Scientist: The target is a tail fiber assembly protein from Pseudomonas: MPYYIADIRGFDHSETPPAGSVFVSDEDFQALFREVASRPGASIVPNRQGYPVLRDAPEPTTEELATAARVRRDDLLAKAALRIAPLQDAVDIDLASETEVQALKAWKTYRIDLNRIELQGGFPASIEWPQPPAVIET

The starting binder is a nanobody, numbered sequentially rather than by an antibody scheme: QVQLQESGGGLVQAGGSLRLSCVASGRILSDTYLVWFRQAPGKERKFVAAINGSYKMYAESVKGRFTISRDNAKNTVHLQMNSLKPEDTAVYYCHSLNFPLGLQYWGKGTQVTVSS

The predicted pose of the binder on its target:
């Protein structure tokens, strides 16, 4: 059964109501789901009573944009860390090739730029996302 | 990031059956729905079925004929399509949707053609 949890802006389908949840009929949940899945500009937000309501806003708030940007940044930081770790290991034990040293520098620069997106004058409405270095595949 | 790959499409006679599969790779965020959409030529993309845990939802046009299921060990979602009709002819897309952030990922699609 769909329950809406306003504090996390999410649904739970358990048999018993989660703490702080409100019940949403299957019909209402399916309508909200289809709108969100089909139209990226539509969103679901809690009203004062904690019920999910559709907001058909053309632009998200500054706070919502900042939250989304931080989620994306953290995902990109995690991916960069996976690329950096073996390169850093190779440098640390004197086994790095010249190509690996250059790749390490490029990935670290990318990670620094990601960490500074909040310093951009356009943040969060207009962000110049750093581009990841090219991945060398063998 | 989630990568989705569909398989199992093909040509089948009306009344026949097909089983679609979608393998999800990468990190799936909490409260994520795995979804099948379909798109007939020149038409809008339409919802078919969704699954999240034990929760399942179906479009009215496929209820009783299609069954969505998930194999958590293989991170795979399936769509069993029975009693196929020519109207079911479409490209079927695997999709993931995360609430509340609206992160969405799409597969490349698999063609299903139902002949009379």
């Amino acid at each position: 059964m769909p329950y809406y949890i306003a504090d996390i802006r999410g649904f739970d389908h358990s048999e018993t109501p989660p703490a702080g949840s409100v019940f949403v009929s299957d019909e209402d949940f399916q309508a909200l789901f289809r709108e969100v899945a089909s139209r990226p500009g539509a969103s679901i937000v809690p009203n004062r009573q904690g019920y999910p309501v559709l907001r058909d806003a053309p632009e998200p708030t500054t706070e919502e944009l900042a939250t989304a940007a931080r989620v994306r940044r953290d995902d990109l930081l995690a991916k960069a860390a996976l690329r950096i770790a073996p390169l850093q290991d190779a440098v640390d034990i004197d086994l790095a090739s010249e190509t690996e040293v250059q790749a390490l520098k490029a990935w670290k620069t990318y990670r620094i730029d990601l960490n500074r997106i909040e310093l951009q004058g356009g943040f969060p409405a207009s962000i110049e996302w750093p581009q990841p270095p090219a991945v060398i595949e063998t | 990031q989630v990568q989705l790959q569909e398989s199992g499409g093909g040509l089948v006679q009306a009344g026949g059956s097909l089983r679609l599969s979608c393998v999800a790779s990468g990190r799936i965020l909490s409260d994520t729905y795995l979804v099948w959409f379909r798109q007939a030529p020149g038409k809008e993309r339409k919802f078919v079925a969704a699954i999240n845990g034990s929760y399942k939802m179906y479009a009215e046009s496929v209820k009783g004929r299609f069954t969505i299921s998930r194999d958590n060990a293989k991170n795979t979602v399936h769509l069993q399509m029975n009693s196929l009709k020519p109207e079911d002819t479409a490209v079927y897309y695997c999709h993931s949707l995360n609430f509340p952030l609206g992160l969405q990922y799409w597969g490349k699609g698999t063609q299903v053609t139902v002949s009379s």

How does it sit?

Colleague: Every structure and outcome here is computed from predicted interfaces, not measured. The binder's Tyr33, Val35, Phe47, Ala50, Met57 and Leu97 surround Phe33 on a target helix. Its Tyr55 lies against the target's His13 and Phe29, while Phe99 and Pro100 in CDR3 reach the target's strands. This design is our first reference.

Scientist: The binder's Asp31, in CDR1, grazes the target's Gly10 and Phe11. Would D31F tighten or loosen the grip?

Colleague: Neither, the prediction suggests. Phe31 meets the target's Arg72 and Trp129, outside the starting patch, while the binder's Phe47 and Ala50 leave target Phe33. New contacts may simply offset lost ones.

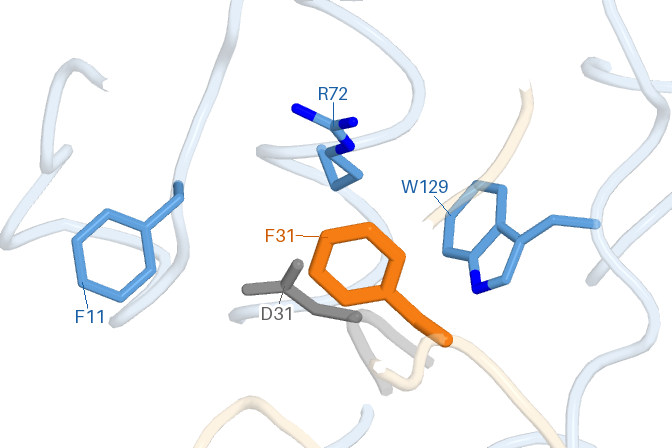
D31F near target Phe11, Arg72 and Trp129, with the old binder laid onto the new pose, the old side chain gray, the new one orange and target residues blue. The close-ups each come from a single predicted structure, whose polar contacts are dashed; some don't hold up in repeat predictions, and the text doesn't count them.

Scientist: Does D31T, at that same lightly touching position, improve complementarity?

Colleague: No, predicted binding is about unchanged. The variant has no reliable pose, so what threonine touches is unclear.

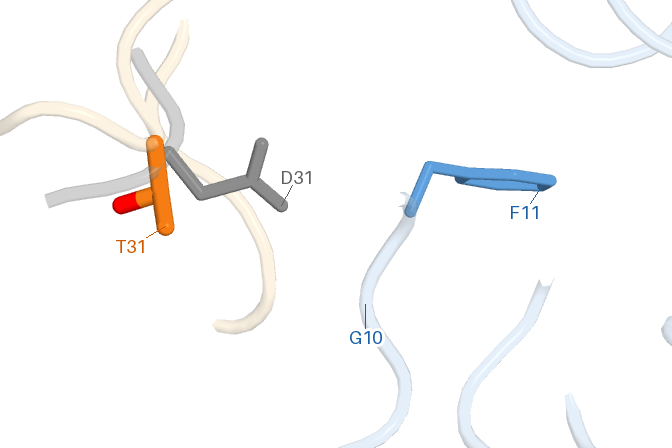
D31T overlaid on the earlier pose, with target Gly10 and Phe11.

Scientist: Ala59 in the binder's CDR2 makes no lasting target contact. What does A59G do to the interaction?

Colleague: Nothing notable; it is predicted to hold. Glycine makes no steady contact either, so the missing methyl group probably contributes little.

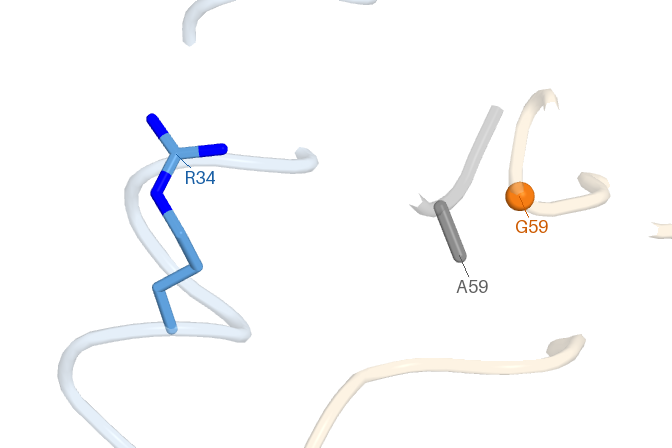
A59G with target Arg34.

Scientist: The binder's Tyr55, also in CDR2, rests on target His13 and Phe29. How does Y55S affect the grip?

Colleague: It is predicted to loosen it. No dependable pose emerges. Serine keeps a hydroxyl but presumably cannot cover the surface that the ring does.

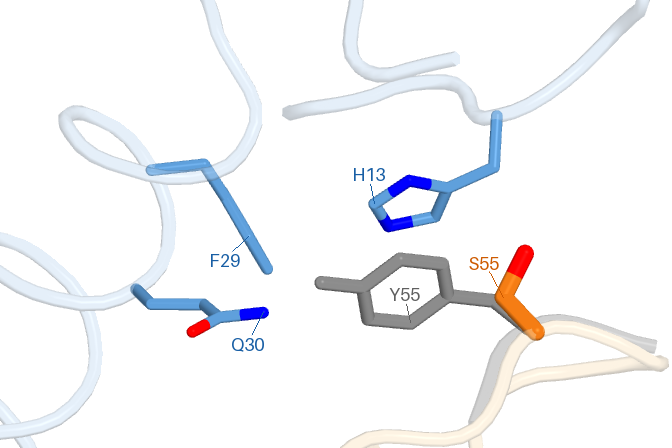
Y55S overlaid on the earlier pose, with target His13, Phe29 and Gln30.

Scientist: The binder's Tyr33, in CDR1, hydrogen-bonds to target His13 and packs against Phe29 and Phe33. Does Y33K improve the fit?

Colleague: No, predicted binding worsens. The variant's placement is uncertain, but a positive charge may be costly to bury among those rings.

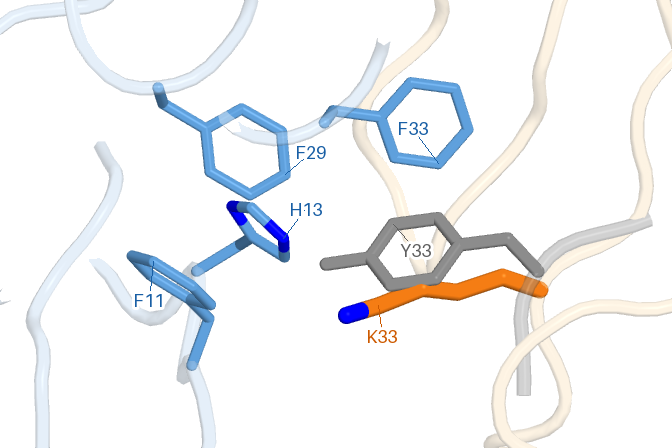
Y33K overlaid on the earlier pose, with target Phe11, His13, Phe29 and Phe33.

Scientist: Back to the binder's Asp31, brushing target Gly10 and Phe11. What does D31L do?

Colleague: The modelled interaction holds about level. Leu31 lies against the target's Arg72 and Leu76, and the binder's Gln1 and Asn72 make backbone hydrogen bonds to target Ser126 and Gln131. That suggests a different placement with no net gain. None of these Asp31 swaps displaces the reference.

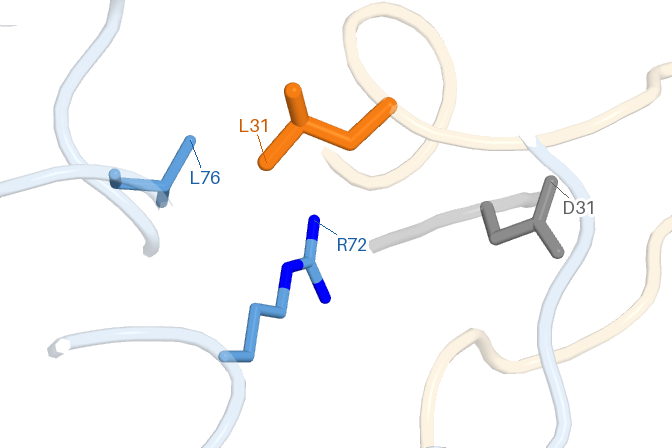
D31L with target Arg72 and Leu76, the old binder laid onto the new pose.

Scientist: Would Y33N, replacing the binder's ring beside target His13, Phe29 and Phe33, tighten or loosen the grip?

Colleague: Likely neither, by the prediction, though the pose is unreliable. Since neutral asparagine is tolerated, lysine's charge or length may matter more than the loss of the ring.

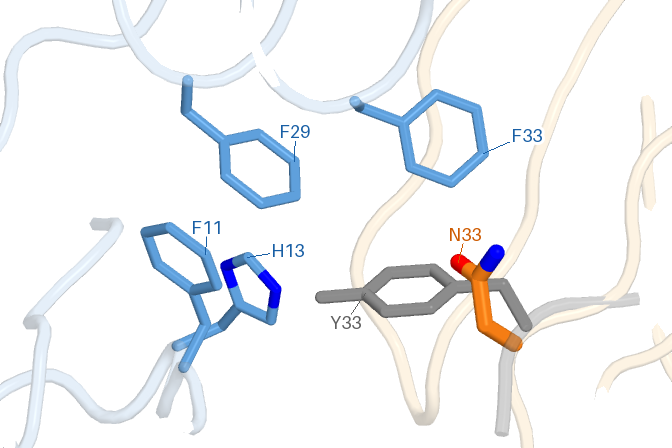
Y33N overlaid on the earlier pose, with target Phe11, His13, Phe29 and Phe33.

Scientist: Leu97 in the binder's CDR3 leans on target Phe33. Does L97D improve complementarity?

Colleague: No, computed binding stays about the same. A carboxylate beside a phenyl ring would usually be unfavorable, and without a trustworthy pose the contacts cannot explain the tolerance.

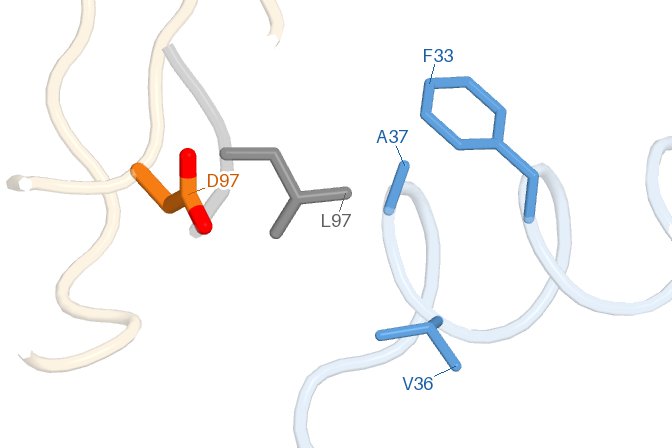
L97D overlaid on the earlier pose, with target Phe33, Val36 and Ala37.

Scientist: Ile28 in the binder's CDR1 has no consistent target contact. What does I28L do to the interaction?

Colleague: It tightens the predicted interaction, and this variant becomes the reference. Leu28 has no steady contact either, so direct packing doesn't explain the gain. Moving the side chain's branch might alter how the loop settles.

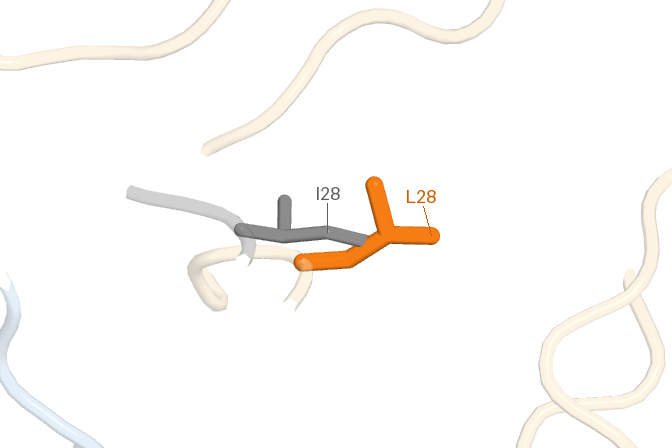
I28L, with the old binder laid onto the new pose and no target residue close enough to draw.

Scientist: In this reference, the binder's Tyr55 touches target Pro2 and His13. Would Y55D tighten or loosen the grip?

Colleague: Loosen it greatly, according to the prediction. No convincing pose forms. Aspartate gives up the ring, as serine does, and its charge may also be repelled by the target's nearby Asp26.

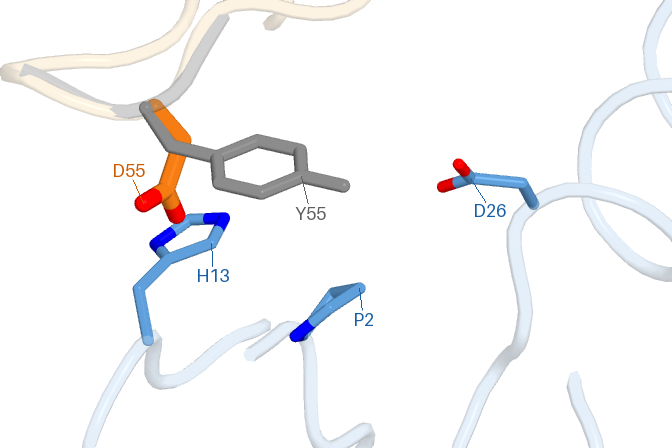
Y55D overlaid on the earlier pose, with target Pro2, His13 and Asp26.

Scientist: Gly102 in the binder's CDR3 makes a backbone-to-backbone hydrogen bond with target Ile44. Does G102N improve the fit?

Colleague: Yes, predicted binding improves, so the new reference carries I28L and G102N. Asn102 hydrogen-bonds to the backbone of target Ala42 and lies against Ser43. An amide suits a strand's exposed backbone groups, although the pose also shifts, so that bond may be only part of the reason.

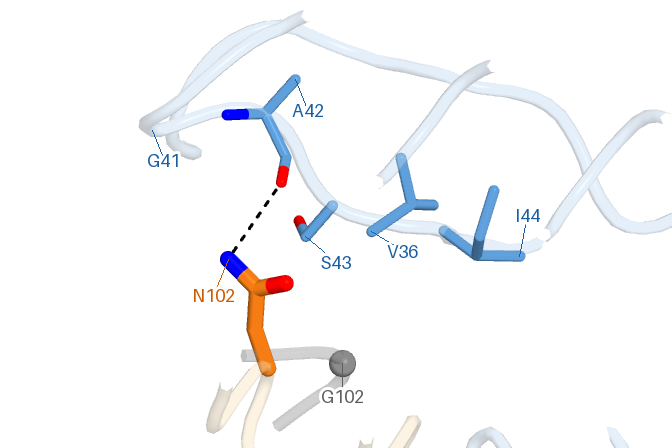
G102N with target Val36, Gly41, Ala42, Ser43 and Ile44.

Scientist: The binder's Phe99 now nestles among target Phe11, Phe29, Phe33 and Ile44. What does F99L do?

Colleague: It loosens the modelled interaction. Leu99 keeps Phe11 and Ile44 and picks up Val36, but misses Phe29 and Phe33. The binder's Phe47, Gln104 and Trp106 also lose contacts with the helix. Leucine is hydrophobic, but apparently too small to span this pocket.

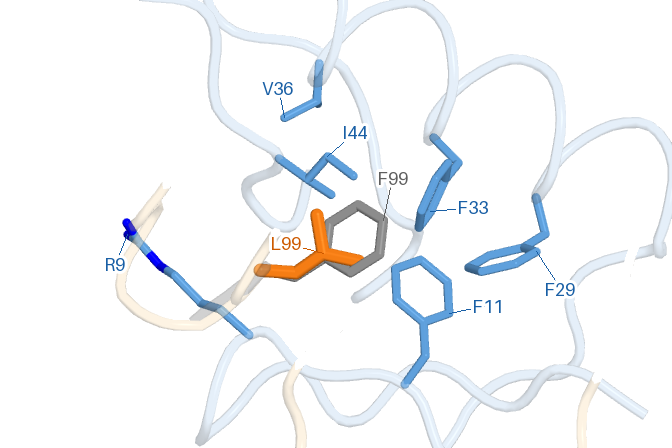
F99L with target Arg9, Phe11, Phe29, Phe33, Val36 and Ile44.

Scientist: The binder's Tyr55 currently sits against target His13 and Phe29. What happens to the grip with Y55I?

Colleague: It is expected to loosen. Ile55 keeps His13 but loses Phe29, and the binder's Phe47, Ala50 and Leu97 each give up a helix contact. Together with serine and aspartate, this suggests the site wants tyrosine's reach and flat face, beyond simple hydrophobicity.

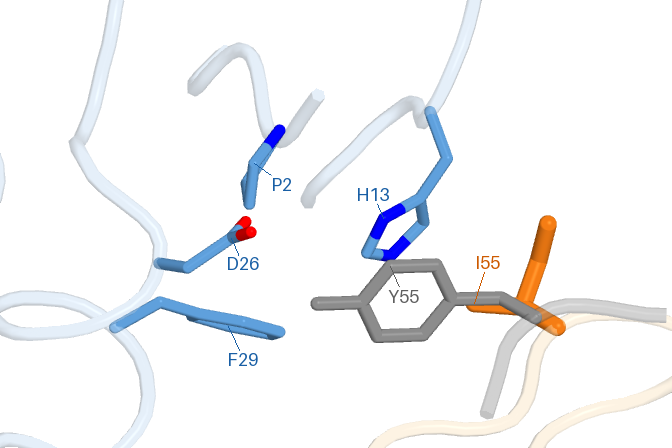
Y55I with target Pro2, His13, Asp26 and Phe29.

Scientist: Does F99K, in the pocket of target Phe11, Phe29, Phe33 and Ile44, improve complementarity?

Colleague: No, predicted binding is far worse. Lys99 only skims the target's Gly10, Phe11 and Asp12. The binder's Leu101 moves onto target Phe11 and Phe33, and its Asn102 loses hold of the strand. The charge probably stays out of the oily pocket, rearranging the loop.

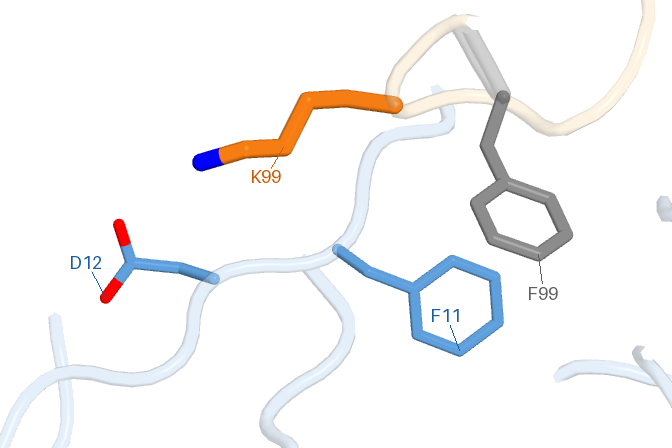
F99K with target Phe11 and Asp12, the old binder laid onto the new pose.

Scientist: Met57 in the binder's CDR2 lies along target Phe29, Gln30 and Phe33. What does M57L do to the interaction?

Colleague: It tightens it in the prediction, and M57L joins the reference. Leu57 keeps those contacts and adds target Asp26, while the binder's Tyr55 gains contact with Pro2 and a hydrogen bond to Asp26. The compact, branched side chain may seat CDR2 more snugly on the helix.

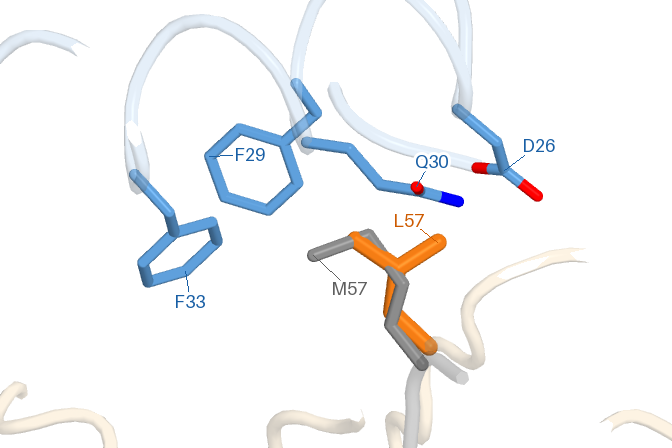
M57L with target Asp26, Phe29, Gln30 and Phe33.

Scientist: With the binder's Leu57 touching target Asp26, Phe29, Gln30 and Phe33, would L57W tighten or loosen the grip?

Colleague: Loosen it, as modelled. Trp57 loses Asp26, and the binder's framework residues Phe37 and Phe47 both come off target Phe33. The bulky indole probably props the surfaces apart.

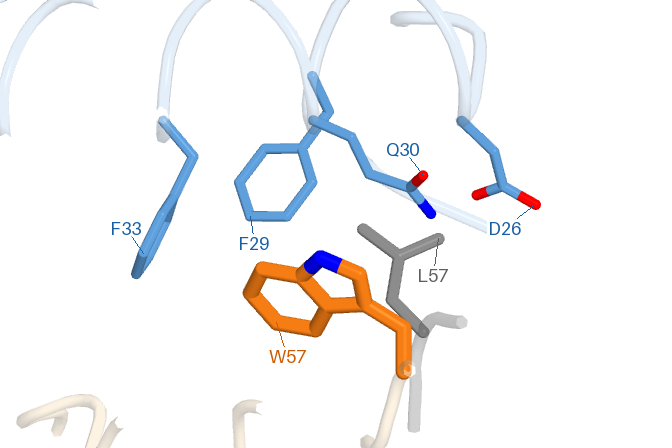
L57W with target Asp26, Phe29, Gln30 and Phe33.

Scientist: Which design comes out best overall?

Colleague: The one carrying I28L, M57L and G102N: QVQLQESGGGLVQAGGSLRLSCVASGRLLSDTYLVWFRQAPGKERKFVAAINGSYKLYAESVKGRFTISRDNAKNTVHLQMNSLKPEDTAVYYCHSLNFPLNLQYWGKGTQVTVSS

Its predicted binding is far better than the start's, though confidence in the modelled interface is only moderate.

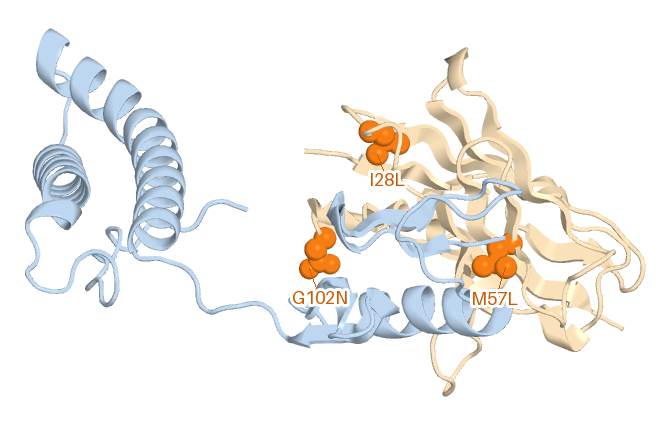
The whole final complex, with the target pale blue, the binder pale orange and side chains that differ from the start as orange spheres.

Scientist: So what does this target want from a binder?

Colleague: The predictions favor hydrophobic cover over the target's Phe29 and Phe33, from both framework and loops, with hydrogen bonds around the rim. On the binder, they favor phenylalanine at 99 to bridge helix and strands, tyrosine at 55 beside target His13 and Asp26, and leucine at 57 over methionine or tryptophan. Asparagine at 102 suits the strand at target Ala42, and leucine at 28 helps for reasons that remain unclear.

The swaps tried at binder positions 31, 59 and 97 make little predicted difference. The predictions argue against lysine at 33 or 99, aspartate at 55, smaller side chains in place of the rings at 55 and 99, and excess bulk at 57.